Student: The target is the von Hippel-Lindau disease tumour suppressor beta domain-containing protein from Ditrysia.

Target sequence: MIESDESDLEYEVDEKGQNVLVKSMESSQRAYIRFTNRTSRPVDVWWRDFRGVKIHYVRIDSGDHYDVNSFITHPWEFTDVATKERYVINNNPIYRPPRNIGGMTFRTNWNITIGVRSLKMTALLVLAIHLQDSDAVNVLGLPRTLARELQCLTAMFHPPRPIVQPEGSPVHHRTSSRRD

Starting minibinder: QSLSDYINGEVNYNMFPSFVREKIEEYKKKNGLKSNSEISDAALKEIIEKARKKGALPPEFAPPQ

Tutor: All structures and binding outcomes here come from computer prediction rather than measurement.

Student: In the first round, what is the verdict on changing the binder's phenylalanine 16 to histidine and proline 17 to tyrosine?

Tutor: Very unfavourable; predicted binding drops sharply. In this loop, Phe16 only grazes the target's Tyr57 and Tyr66, while Pro17 rests against its Ile55 and Tyr57. The variant cannot be placed reliably. Losing proline's rigidity may matter, but either change could be responsible.

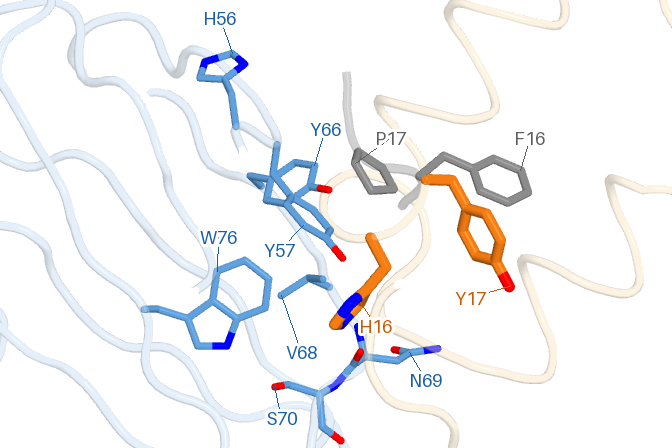
Proline 17 to tyrosine and phenylalanine 16 to histidine, overlaid on the parent's pose near target Tyr57 and Tyr66, with old side chains gray, new ones orange and target residues blue. The close-ups each come from a single predicted structure, whose polar contacts are dashed; the text counts only contacts that most of the models share.

Student: Does phenylalanine 19 to lysine tend to improve or spoil binding?

Tutor: It is predicted to spoil it badly. Phe19, in helix 3, lies against the target's Ile55, and with lysine no dependable pose emerges. A charged side chain is probably a poor partner for that hydrocarbon surface.

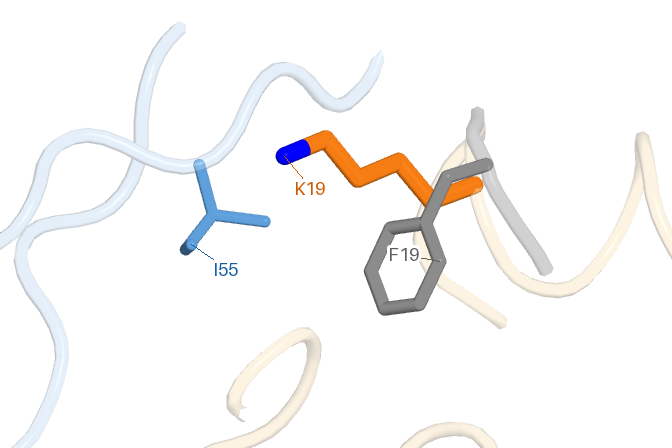
Phenylalanine 19 to lysine, overlaid on the parent's pose beside target Ile55.

Student: Up, down or flat for methionine 15 to leucine with proline 59 to aspartate?

Tutor: Far down in the prediction, with no trustworthy placement. Met15, in helix 2, contacts the target's Val68 and Asn69, and the loop residue Pro59 meets its Phe50 and Phe71. Leucine's branching might fit poorly, or aspartate's charge might be unwelcome beside those rings.

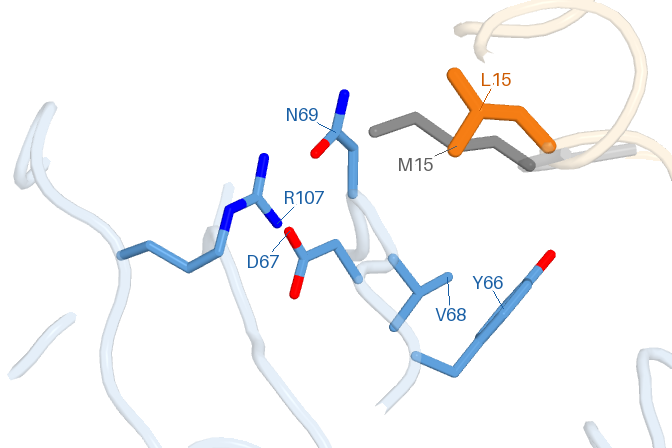
Methionine 15 to leucine, near target Val68 and Asn69.

Student: How would you judge serine 18 to aspartate?

Tutor: Strongly unfavourable for modelled binding. Ser18, in helix 3, hydrogen-bonds to both the backbone and the side chain of the target's His56. The variant has no convincing pose. Aspartate is larger and lacks serine's hydroxyl donor, so it probably disrupts this close arrangement.

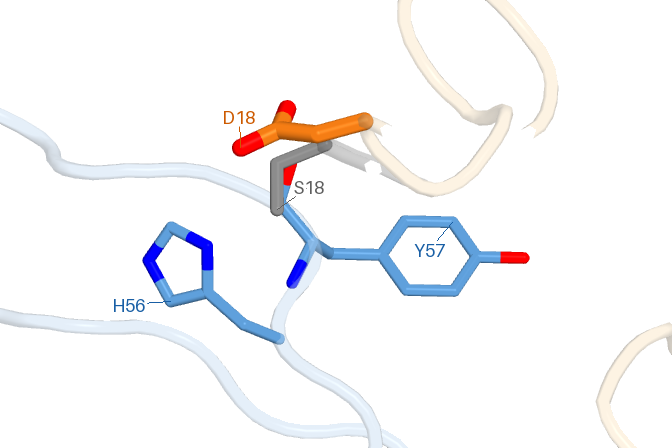
Serine 18 to aspartate, beside target His56 and Tyr57.

Student: Does proline 59 to histidine help or hurt?

Tutor: It is predicted to help. Where proline touches the target's Phe50 and Phe71, histidine keeps Phe50 and forms a hydrogen bond with the target's Glu26. A ring that also donates hydrogen bonds plausibly suits this mixed aromatic and acidic site, though the pose shifts too. This variant becomes the parent sequence, the design that changes are made on and compared with.

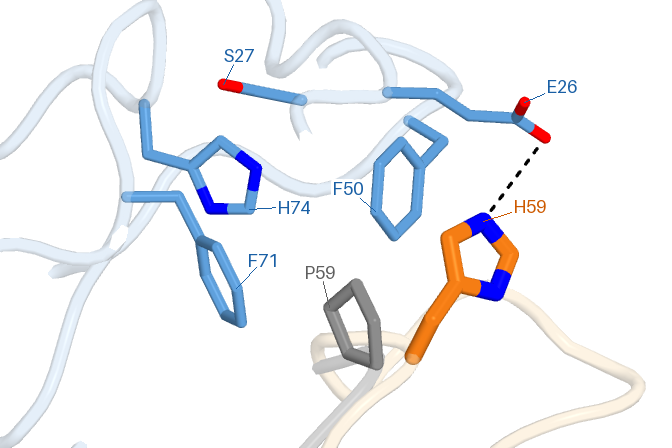
Proline 59 to histidine, among target Glu26, Phe50 and Phe71.

Student: Which way does binding go with proline 17 to aspartate and glutamate 60 to serine?

Tutor: Steeply down, as computed, and the pose is uncertain. In the new parent, the binder's loop residue Glu60 lies against the target's Phe71 and forms a salt bridge with its Arg30. Serine cannot supply that charge, while aspartate puts a charge where Pro17 meets the target's Ile55 and Tyr57. Either could be costly.

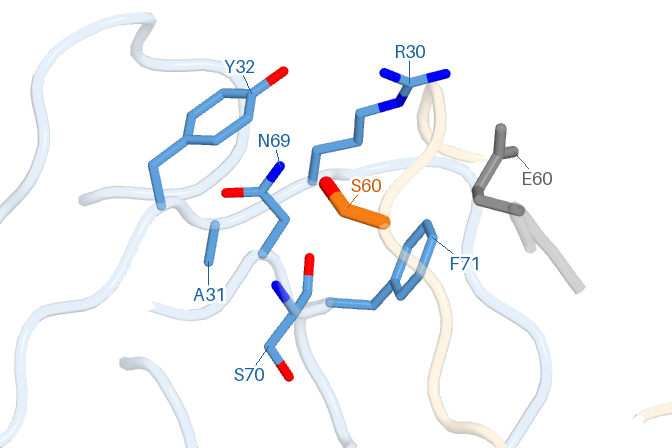
Glutamate 60 to serine, overlaid on the parent's pose near target Arg30 and Phe71.

Student: What is your verdict on proline 17 to leucine with leucine 57 to histidine?

Tutor: Very unfavourable; expected binding falls and no reliable pose remains. Leucine keeps position 17 nonpolar but gives up proline's backbone constraint. The binder's Leu57, in a loop, only brushes the target's Trp47 and Phe50. Proline's shape may matter, although it is never replaced alone.

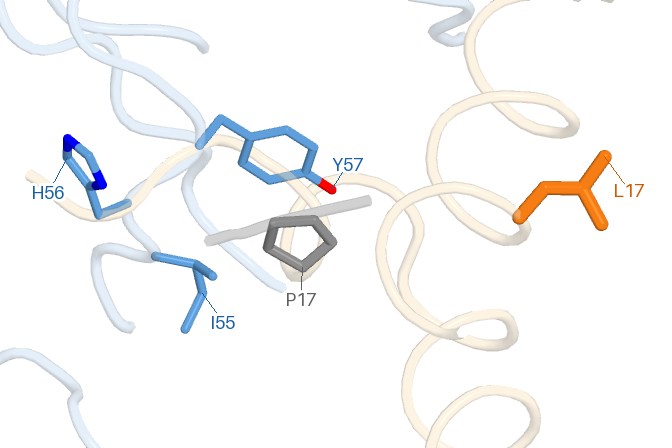
Proline 17 to leucine, overlaid on the parent's pose beside target Ile55 and Tyr57.

Student: Does phenylalanine 19 to lysine, paired with glutamate 22 to arginine, improve or spoil binding?

Tutor: The prediction is much worse, without a settled pose. Phe19 now touches the target's Met1 as well as Ile55, while Glu22, also in helix 3, has no lasting contact. Lysine 19 is damaging alone in the second round, so this says little about arginine.

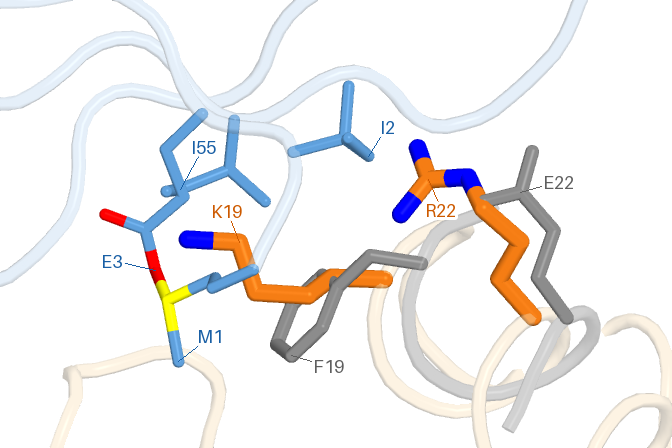
Phenylalanine 19 to lysine and glutamate 22 to arginine, overlaid on the parent's pose near target Met1, Glu3 and Ile55.

Student: Up, down or flat for phenylalanine 19 to alanine and proline 58 to alanine?

Tutor: Far down; the modelled complex becomes unreliable. Alanine removes the ring that meets the target's Met1 and Ile55, and also the loop proline that leans on its Trp47. Lost nonpolar surface is a likely cause, at either site or both.

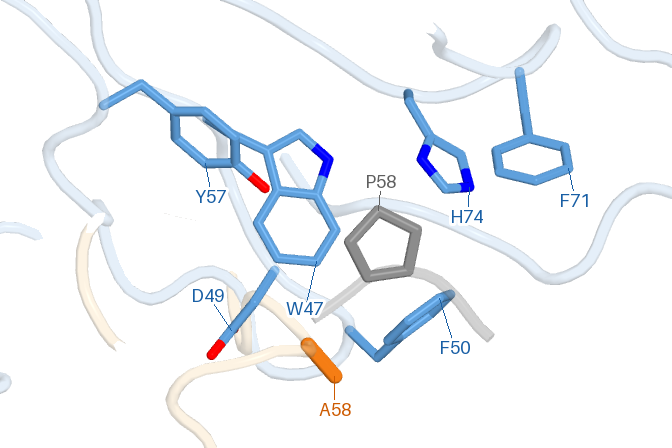
Proline 58 to alanine, overlaid on the parent's pose near target Trp47, Phe50 and Phe71.

Student: How do you rate lysine 54 to leucine with leucine 57 to tryptophan?

Tutor: Highly unfavourable for predicted binding, with no clear placement. The binder's Lys54, in helix 4, only skims the target's Asp49 and Arg51, and its Leu57 is similarly peripheral. Such light contacts do not explain the loss.

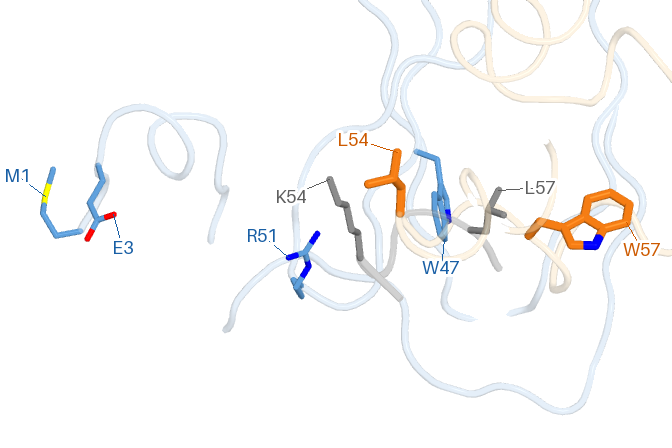
Leucine 57 to tryptophan and lysine 54 to leucine, near target Trp47 and Arg51.

Student: Does arginine 21 to glutamate, with leucine 57 to tryptophan, help or hurt?

Tutor: It hurts greatly in the prediction, leaving the pose in doubt. Arg21, in helix 3, hydrogen-bonds to the backbone of the target's Tyr57, and glutamate cannot act as the same kind of donor. However, the bulky tryptophan is shared with the previous round and could be the cause.

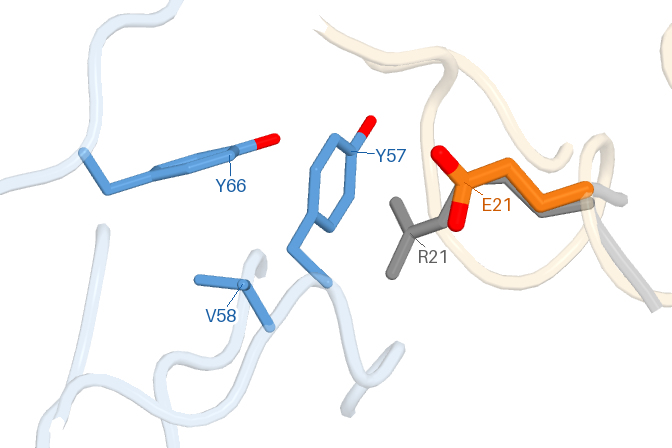
Arginine 21 to glutamate, overlaid on the parent's pose near target Tyr57 and Val58.

Student: Which direction for phenylalanine 19 to methionine and lysine 54 to asparagine?

Tutor: Sharply down, by prediction, with no credible pose. Methionine is hydrophobic but may not match a flat ring against the target's Met1 and Ile55. Asparagine removes a positive charge near its Asp49. The effects cannot be separated.

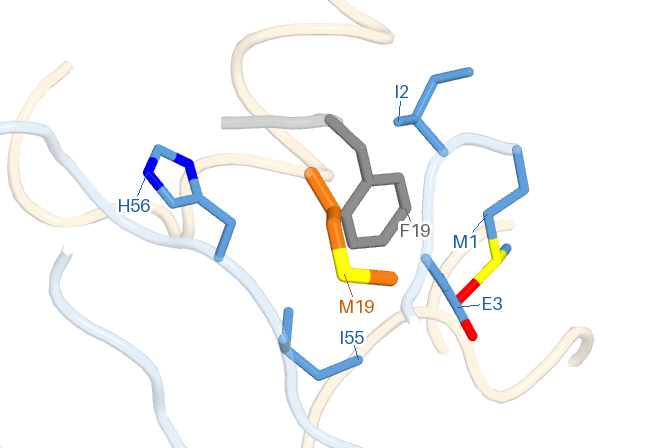
Phenylalanine 19 to methionine, overlaid on the parent's pose near target Met1 and Ile55.

Student: What verdict goes to methionine 15 to glycine with proline 58 to valine?

Tutor: Very unfavourable; computed binding falls and the placement is unclear. Glycine leaves no side chain to meet the target's Val68 and Asn69, and may loosen helix 2. Valine might also reshape the loop beside the target's Trp47.

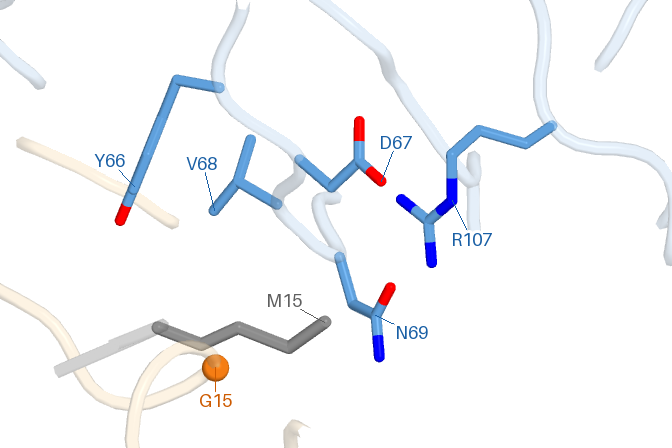
Methionine 15 to glycine, overlaid on the parent's pose near target Val68 and Asn69.

Student: Do lysine 54 to arginine and leucine 57 to valine tend to improve or spoil binding?

Tutor: They are predicted to spoil it severely, with no firm pose. Both changes are conservative, and both original residues touch the target only lightly, so contacts offer little explanation. These residues may support the binder's own shape.

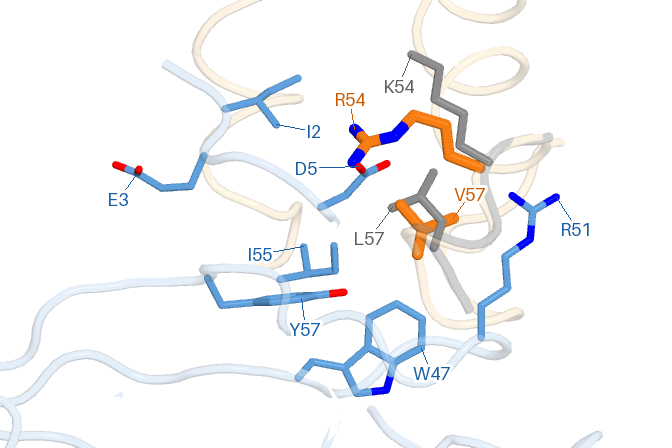
Lysine 54 to arginine and leucine 57 to valine, near target Trp47 and Arg51.

Student: Up, down or flat for glycine 9 to serine and alanine 56 to serine?

Tutor: Up, in the prediction. The binder's loop position 9 has no stable target contact before or after. Its Ala56, in another loop, sits against the target's Ile55, whereas serine lightly touches Trp47, Asp49 and Ile55. A hydroxyl may suit that partly polar edge, but the contacts do not clearly explain the gain. Both changes join the parent sequence.

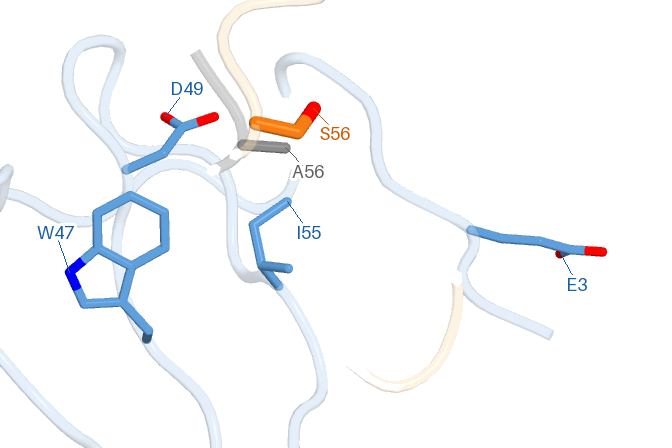
Alanine 56 to serine, near target Trp47, Asp49 and Ile55.

Student: And your verdict on aspartate 5 to glutamate with glutamate 22 to lysine?

Tutor: Favourable; predicted binding goes up. Position 5, in helix 1, makes no lasting target contact either way. Lys22 forms a salt bridge with the target's Glu3, where glutamate had no regular partner. The binder's Phe19 also reaches Glu3, its Gly55 makes a backbone hydrogen bond with the target's Phe50, and its Ser56 hydrogen-bonds to the target's Arg51. The charge reversal is a plausible cause, though it is not tested alone. Both changes are kept.

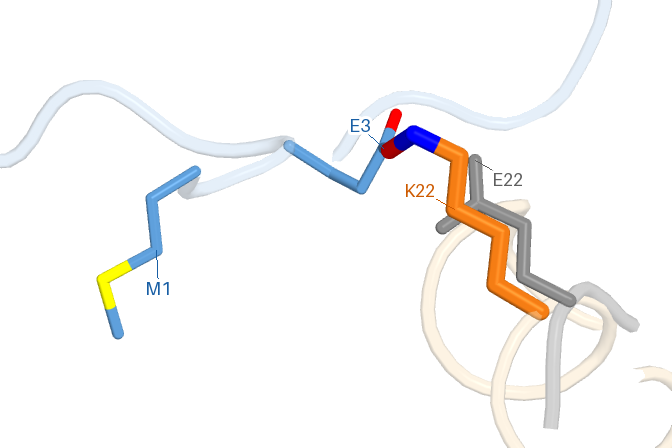
Glutamate 22 to lysine, near target Met1 and Glu3.

Student: Which design is best overall?

Tutor: That last one, with Glu5, Ser9, Lys22, Ser56 and His59. It is predicted to bind far better than the start, with a confidently modelled interface.

Final sequence: QSLSEYINSEVNYNMFPSFVRKKIEEYKKKNGLKSNSEISDAALKEIIEKARKKGSLPHEFAPPQ

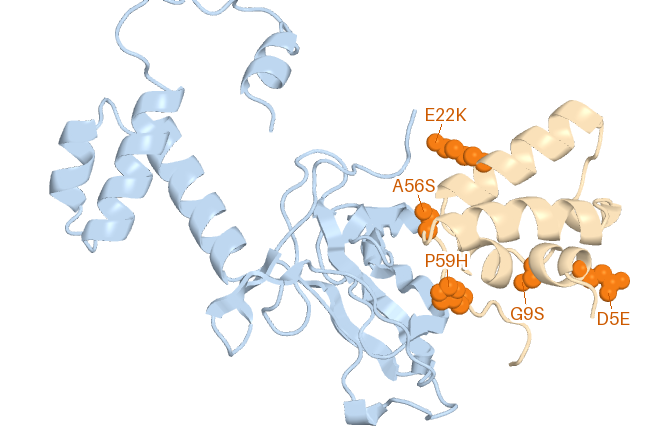
The final complex, with the target pale blue, the binder pale orange and side chains that differ from the start as orange spheres.

Student: So what does this target want from a binder?

Tutor: The predictions favour nonpolar contacts backed by well-placed polar ones. Along the target's strands, keep the binder's Met15 against Val68 and Asn69, Pro17 against Ile55 and Tyr57, and aromatic Phe19 against Ile55. Small Ser18 hydrogen-bonds to the target's His56, Arg21 to its Tyr57 backbone, and Asn14 to Tyr66.

In the binder's later loop, they favour Ser56 hydrogen-bonding to the target's Asp49 and Arg51, Pro58 against Trp47 and Phe71, and histidine at 59 for Glu26. Opposite charges pair the binder's Glu60 with the target's Arg30, and its Lys22 with Glu3.

The clearest things to avoid are lysine at binder position 19 and aspartate at 18. Every variant replacing the binder's Met15, Pro17, Lys54, Leu57 or Pro58 also has much worse predicted binding, though that evidence comes only from paired changes.